# Mutating a nanobody against a PemK/MazF family toxin

The target is a type II toxin-antitoxin system PemK/MazF family toxin from Bacteroidota, possibly a single domain of it.

Target sequence: MLIRPVVILAETSLDITTCFITTQVQWQESTDALLTPNIINGLKKPSLIRTSKIATLSKSLVKGVLGRLTVTEIANLDTKLKLLLQIS

Starting nanobody, numbered sequentially rather than by an antibody scheme: QVQLQESGGGLVQAGGSLRVSCAASGRPVSEYRVAWFRQAPGKEREFLAAMSWSGGTDYGDSVRGRFTISRDYAKNSVDLQLDGLRPEDTAVYYCAAVPPYYFGRSAEYYDYWGQGTQVTVSS

Folding the sequences together gives this model.
Amino acid sequence: MLIRPVVILAETSLDITTCFITTQVQWQESTDALLTPNIINGLKKPSLIRTSKIATLSKSLVKGVLGRLTVTEIANLDTKLKLLLQIS
Amino acid sequence: QVQLQESGGGLVQAGGSLRVSCAASGRPVSEYRVAWFRQAPGKEREFLAAMSWSGGTDYGDSVRGRFTISRDYAKNSVDLQLDGLRPEDTAVYYCAAVPPYYFGRSAEYYDYWGQGTQVTVSS
């Protein structure tokens, strides 16, 4: 089965709140966070975290971990989430 | 910078219970995913349980049903209740913290560590 990458934003007892990751970087929106592949994040291609594509999934659907985000990637993601949600 | 201090370790008989506590200073513990690991002599650190900033919990397979992680905002701590202890639970117990958005179990991704507290279970 193919594993579709996501960023997990939050975890509750049974569920995770996620944003999808896409390699379709040519269609970047202002709320997307760009990721460049590196050894820490485990990506193979330039990708976008699509903050507008939020989904709640069962924890049982998680198949593995590619890596984690760097401090800089986290800061950018936070900026994009604040923009999307109109919070300060 | 969060600083972590474990306490509550000691000697207990098999079948007994113990509560270990990870007190945080410098930052609220609620800003981090806080995890408990343990390490027996000659073994690698083993993930036990984690409490995420959002309140979600994650338990390792070997301790599911016996250990309970909880968060105490008044003490700024993350505690691990150890029930049904066995001699093989003997180890140094460590707490560790990582800021969002890491949700994994790998010790190398945790940024902040305490010095550990010894738990010894006699038969």

All structures and binding outcomes here are computed predictions, not measurements.

## Y109R

Y109R pushes predicted binding downward from the starting design, our first reference. In CDR3, Tyr109 rests against target Arg68 and hydrogen-bonds to it through the backbone. The mutant cannot be placed reliably, though a second positive charge beside Arg68 is a plausible liability.

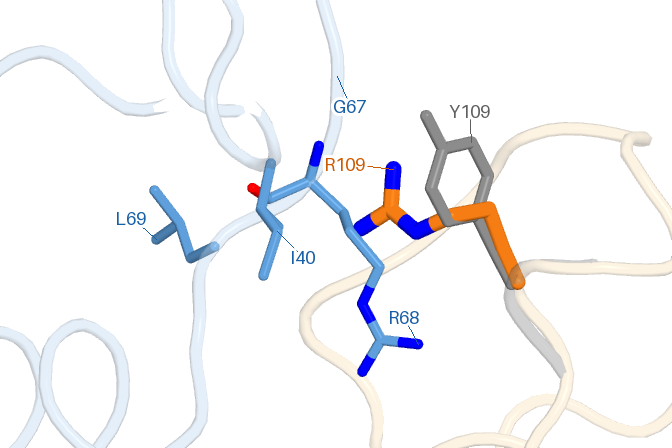
Y109R overlaid on the earlier pose near target Gly67, Arg68 and Leu69, with the old side chain gray, the new one orange and target residues blue. These views use one predicted model apiece and draw its polar contacts as dashes; the text counts only contacts that most of the models share.

## F103Q

The computed effect of F103Q on binding is unfavorable. Phe103 in CDR3 covers the target strand from Ile8 to Glu11, and polar glutamine probably makes a poor substitute on this partly hydrophobic surface. No dependable binding geometry emerges, so the reference stands.

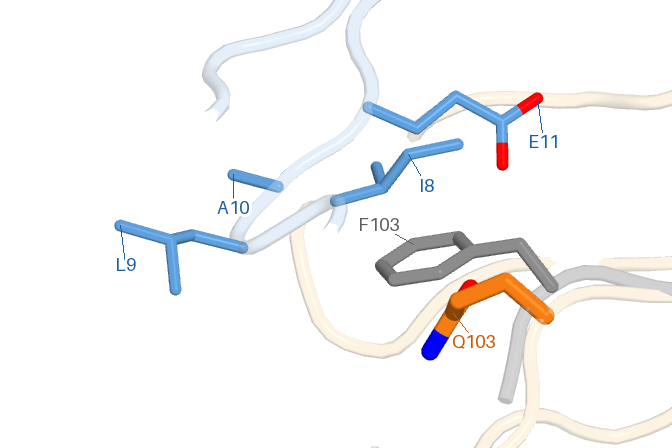
F103Q overlaid on the earlier pose beside target Ile8 through Glu11.

## G55L

With G55L, binding is expected to stay level with the reference. Gly55 in CDR2 only grazes target Glu11, and leucine finds no consistent partner, so its hydrophobic surface seems to go unused. Glycine stays.

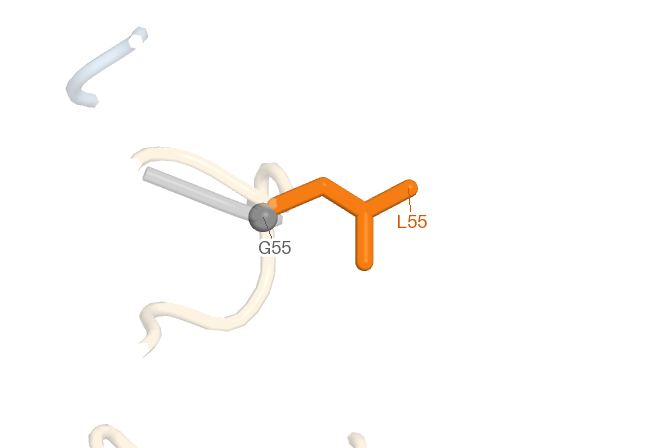
G55L, with no target residue near enough to draw.

## P100K

After P100K, the binder shows a large predicted gain in affinity. Pro100 in CDR3 merely brushes target Ile74. Lysine lays its hydrocarbon stem against Ile74 and forms a salt bridge with Asp78, matching both the nonpolar and acidic parts of this helix.

Binder Trp53 also gains contact with target Ile8 and Leu9, including a hydrogen bond to the Leu9 backbone, while binder Phe103 leaves Leu9 and Ala10. The benefit may therefore extend beyond the new charge pair. This mutant becomes the reference.

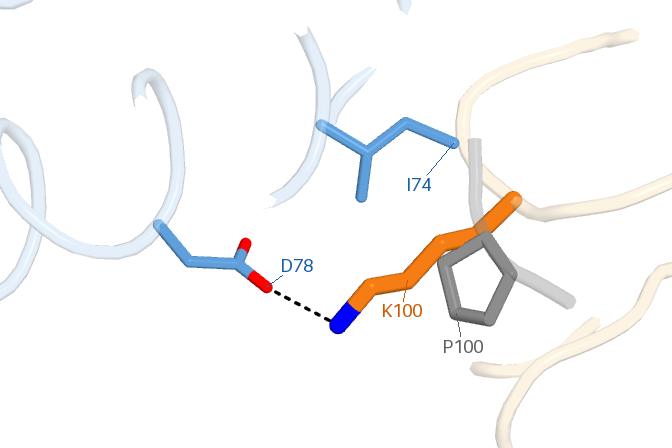
P100K with target Ile74 and Asp78.

## W53F

The W53F mutant is predicted to bind less tightly than the reference. Trp53 in CDR2 spans target Ile8, Leu9 and Ala10, whereas phenylalanine hardly reaches Leu9 and loses the hydrogen bond to its backbone. Binder Phe103 returns to Leu9 and Ala10, but Gly56 loses its backbone bond with target Glu11. A wider disturbance of CDR2 may be responsible, and tryptophan is retained.

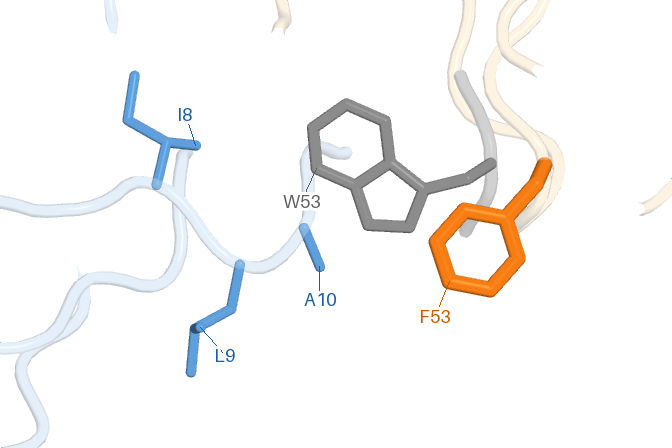
W53F beside target Ile8, Leu9 and Ala10.

## Y102F and F103Y

For Y102F with F103Y, the modelled consequence is a gain in binding. These CDR3 mutations move a hydroxyl from one ring to the next. Phe102 keeps target Val65 but releases Arg68, while Tyr103 adds Ile16 to its contacts with target Ile8, Glu11, Lys59 and Val62.

Binder Asp58 gains a salt bridge with target Lys59, and Ser52 loses its hydrogen bond to target Glu11. Tyrosine may suit the mixed charged and nonpolar patch, but neither mutation can be credited alone. Both enter the reference.

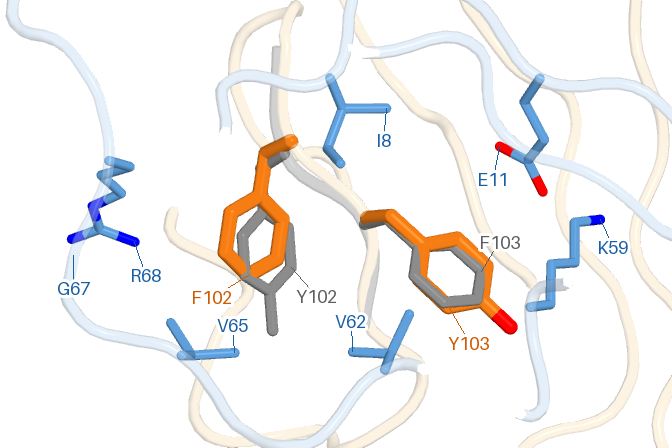
Y102F and F103Y among target Ile8, Glu11, Lys59, Val62, Val65 and Arg68.

## T57D

T57D leaves predicted binding about where it was. Aspartate preserves the backbone hydrogen bond from this CDR2 position to target Lys59 and adds a bond to Ser13. Water may compete well for such a polar contact, leaving little net benefit. Thr57 stays.

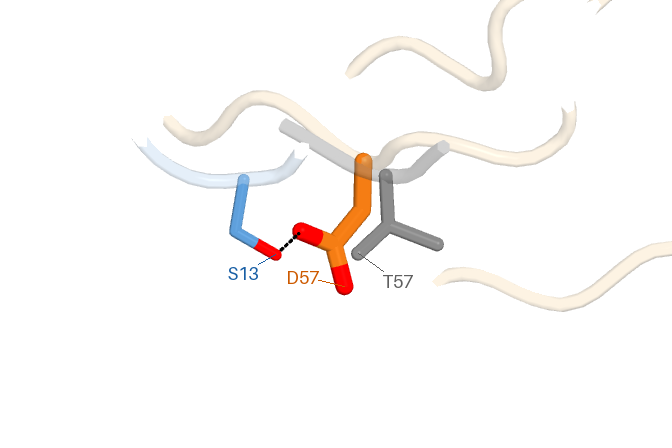
T57D next to target Ser13.

## T57V

The computed effect of T57V is neutral. Valine resembles threonine without its hydroxyl, and it only skims target Glu11, Thr12, Ser13 and Lys59. Even the backbone bond to Lys59 disappears without evident cost, suggesting that this position contributes little. The reference is unchanged.

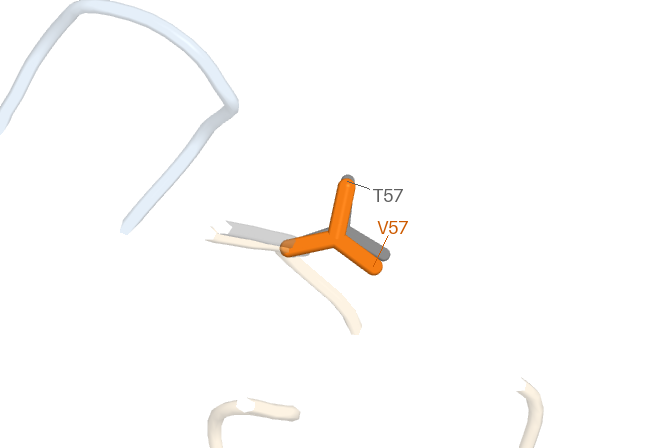
T57V, with no target residue within drawing range.

## Y101W

With Y101W, binding is expected to decrease. Tyr101 in CDR3 nestles among target Ile8, Leu9, Leu69, Ile74 and Leu77 and hydrogen-bonds to Asp78. Tryptophan keeps a bond to Asp78 and reaches Leu81, but gives up packing against Ile8 and Asp78. The larger ring probably fits less well, so tyrosine remains.

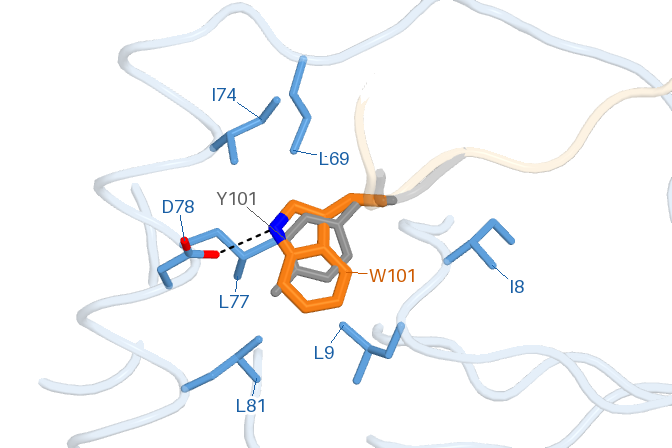
Y101W among target Ile8, Leu9, Leu69, Ile74, Leu77, Asp78 and Leu81.

## W53L

After W53L, predicted affinity is on a par with the reference. Leucine keeps none of tryptophan's steady contacts with target Ile8, Leu9 and Ala10, while binder Tyr101 picks up target Leu81. The contacts do not explain why leucine is tolerated when phenylalanine, in an earlier background, is not. Trp53 stays, although it appears replaceable.

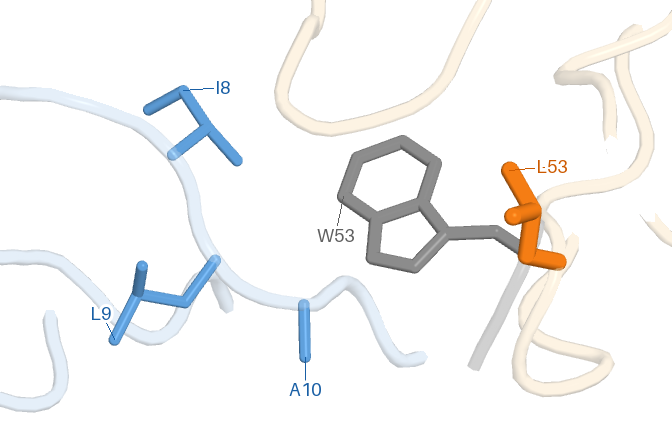
W53L beside target Ile8, Leu9 and Ala10.

## Y101D

The Y101D mutant is predicted to bind far less tightly, and its position on the target is uncertain. Aspartate removes the ring from a hydrophobic patch and would bring negative charge toward target Asp78, formerly a hydrogen-bond partner. Both effects are likely costly. The mutation is dropped.

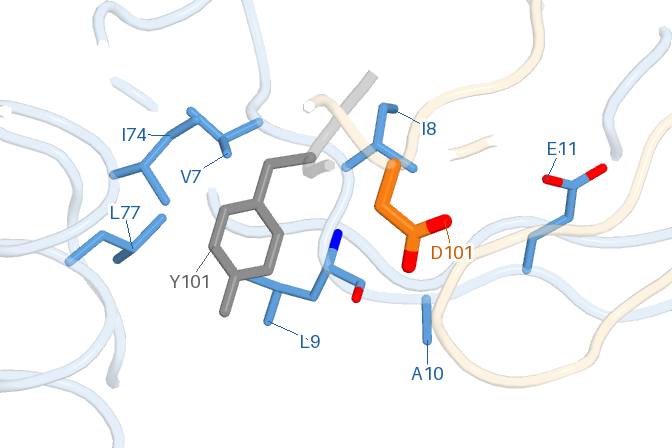
Y101D overlaid on the earlier pose near target Val7 through Glu11, Ile74 and Leu77.

## V98W and Y103V

For V98W with Y103V, the modelled consequence is a loss of binding. In CDR3, Val98 has only glancing contact with target Arg68, whereas tryptophan lies against Arg68 and Val71 and bonds to the Leu69 backbone. Val103, however, abandons tyrosine's whole patch and touches Arg68 instead.

Binder Trp53 also loses packing, and Asp58 its salt bridge. Removing the ring at 103 is a plausible cause, but the two mutations are not separated here. Neither is kept.

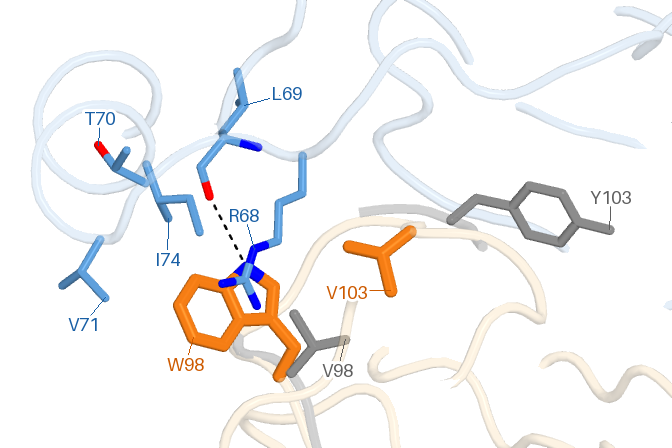
V98W and Y103V near target Arg68, Leu69, Val71 and Ile74, with the old binder overlaid on the new pose.

## S52W

S52W pushes predicted binding sharply downward. Ser52 in CDR2 sits against target Glu11, and tryptophan extends to Leu9 and Ala10 while bonding to the Glu11 backbone. Its binder neighbors lose out: Trp53 leaves target Ile8, and Ser54 loses both Ala10 and its own bond to the Glu11 backbone. The bulky ring appears to crowd the loop, so serine stays.

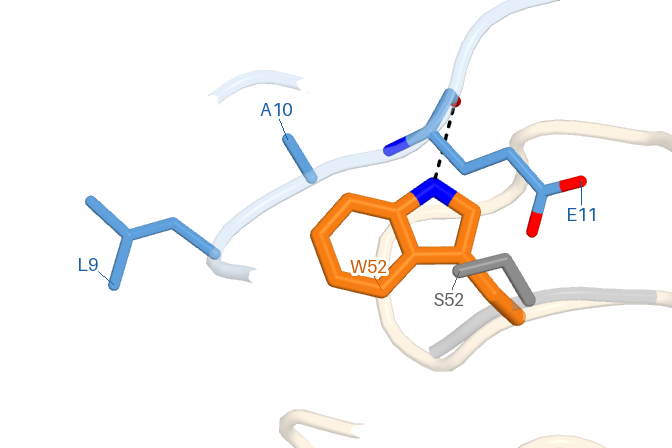
S52W against target Leu9, Ala10 and Glu11.

## T57N and D58Y

The computed effect of T57N with D58Y is unfavorable. In CDR2, Asn57 loses the backbone bond to target Lys59. Tyr58 removes a negative charge near target Glu11, but also the salt bridge with Lys59, and both new residues make only faint contact. The tolerance seen at 57 points toward D58Y as the cause, without proving it. The reference stands.

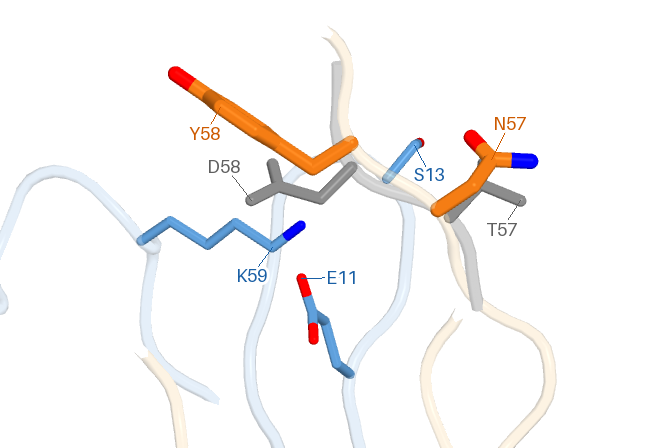
T57N and D58Y near target Glu11, Ser13 and Lys59.

## Y101V and Y109L

With Y101V and Y109L together, binding is expected to fall steeply, and no trustworthy pose emerges. Tyr101 normally fills the patch beside target Asp78, while Tyr109 contacts target Val65 and Arg68. The replacements are hydrophobic but smaller and lack hydroxyls, so hydrophobicity alone seems insufficient. Their separate costs are unknown, and both tyrosines stay.

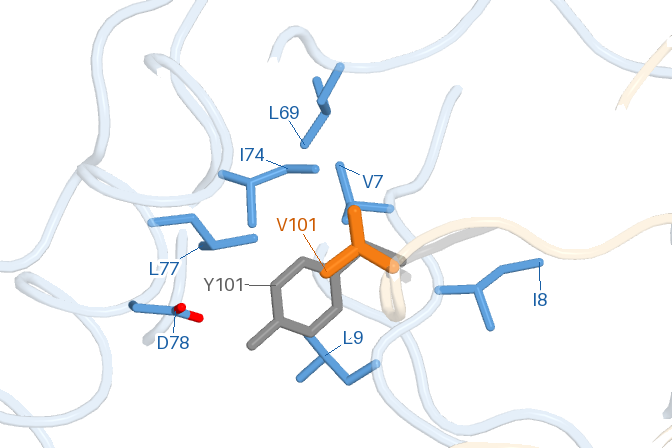
Y101V near target Ile8, Leu9, Leu69, Ile74, Leu77 and Asp78.

## P99G

After P99G, the binder shows a predicted gain in affinity. Proline and glycine alike make only marginal contact with target Ile74, so the effect looks indirect. Binder Val98 now packs against target Arg68, while Tyr109 reaches target Gly67 and hydrogen-bonds to the Val65 backbone.

Glycine's backbone freedom may let CDR3 settle more closely, despite the loss of the Trp53 contact with target Ile8 and the Asp58 bridge to target Lys59. This mutant becomes the reference.

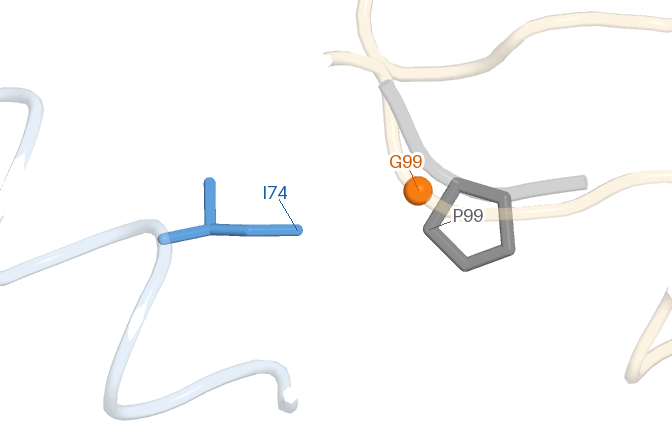
P99G near target Ile74.

## G99S

The G99S mutant is predicted to bind less tightly than the reference. Where glycine just brushes target Ile74, serine hydrogen-bonds to the Leu69 backbone, but binder Tyr101 loses its contact with Leu69. Even a small side chain may constrain the loop unfavorably. Glycine is kept.

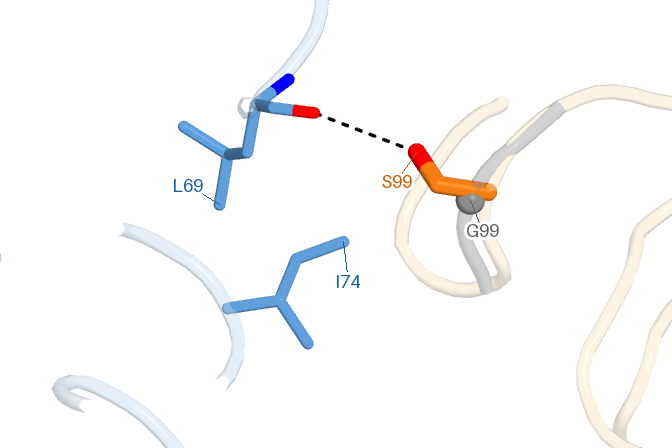
G99S beside target Leu69 and Ile74.

## The resulting design and the target's preferences

The best design carries P99G, P100K, Y102F and F103Y. It has a confidently modelled interface and is predicted to bind far better than the starting nanobody.

Final sequence: QVQLQESGGGLVQAGGSLRVSCAASGRPVSEYRVAWFRQAPGKEREFLAAMSWSGGTDYGDSVRGRFTISRDYAKNSVDLQLDGLRPEDTAVYYCAAVGKYFYGRSAEYYDYWGQGTQVTVSS

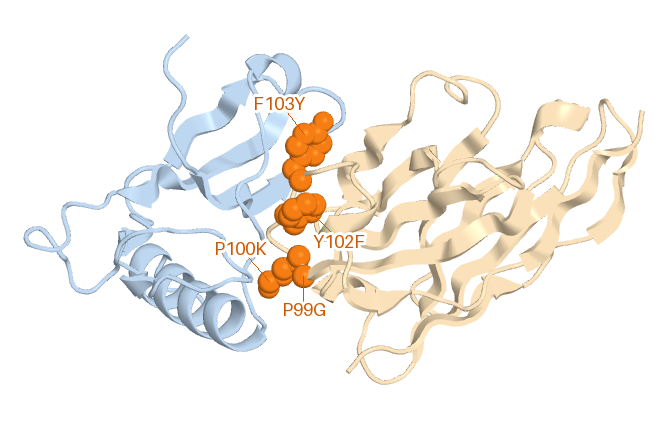
The whole final complex, with the target pale blue, the binder pale orange and side chains that differ from the start as orange spheres.

The predictions favor an interface centered on CDR3. Lys100 and Tyr101 both combine nonpolar packing with a polar bond to target Asp78, and tyrosine outperforms the larger and acidic replacements at 101. An aromatic ring is favored at 103, with the Phe102 and Tyr103 pair covering target Val65 and the patch around Ile8, Ile16 and Val62. Glycine is preferred at 99, probably for loop shape. Tyr109 and Asp111 hold target Arg68, the latter through a salt bridge.

Along the target strand, the models favor small Ser52, with Ser54 bonding to the Glu11 backbone and binder Arg33 pairing with its charge. Arg33 and Asp111 are never mutated, so their importance is inferred from structure alone. Binder positions 55 and 57 look permissive, while 53 responds unevenly.

The predictions argue against bulk at binder position 52, negative charge at 101, arginine at 109 and removal of the rings at 101 or 103. They also discourage chasing a new contact that costs neighboring residues their fit.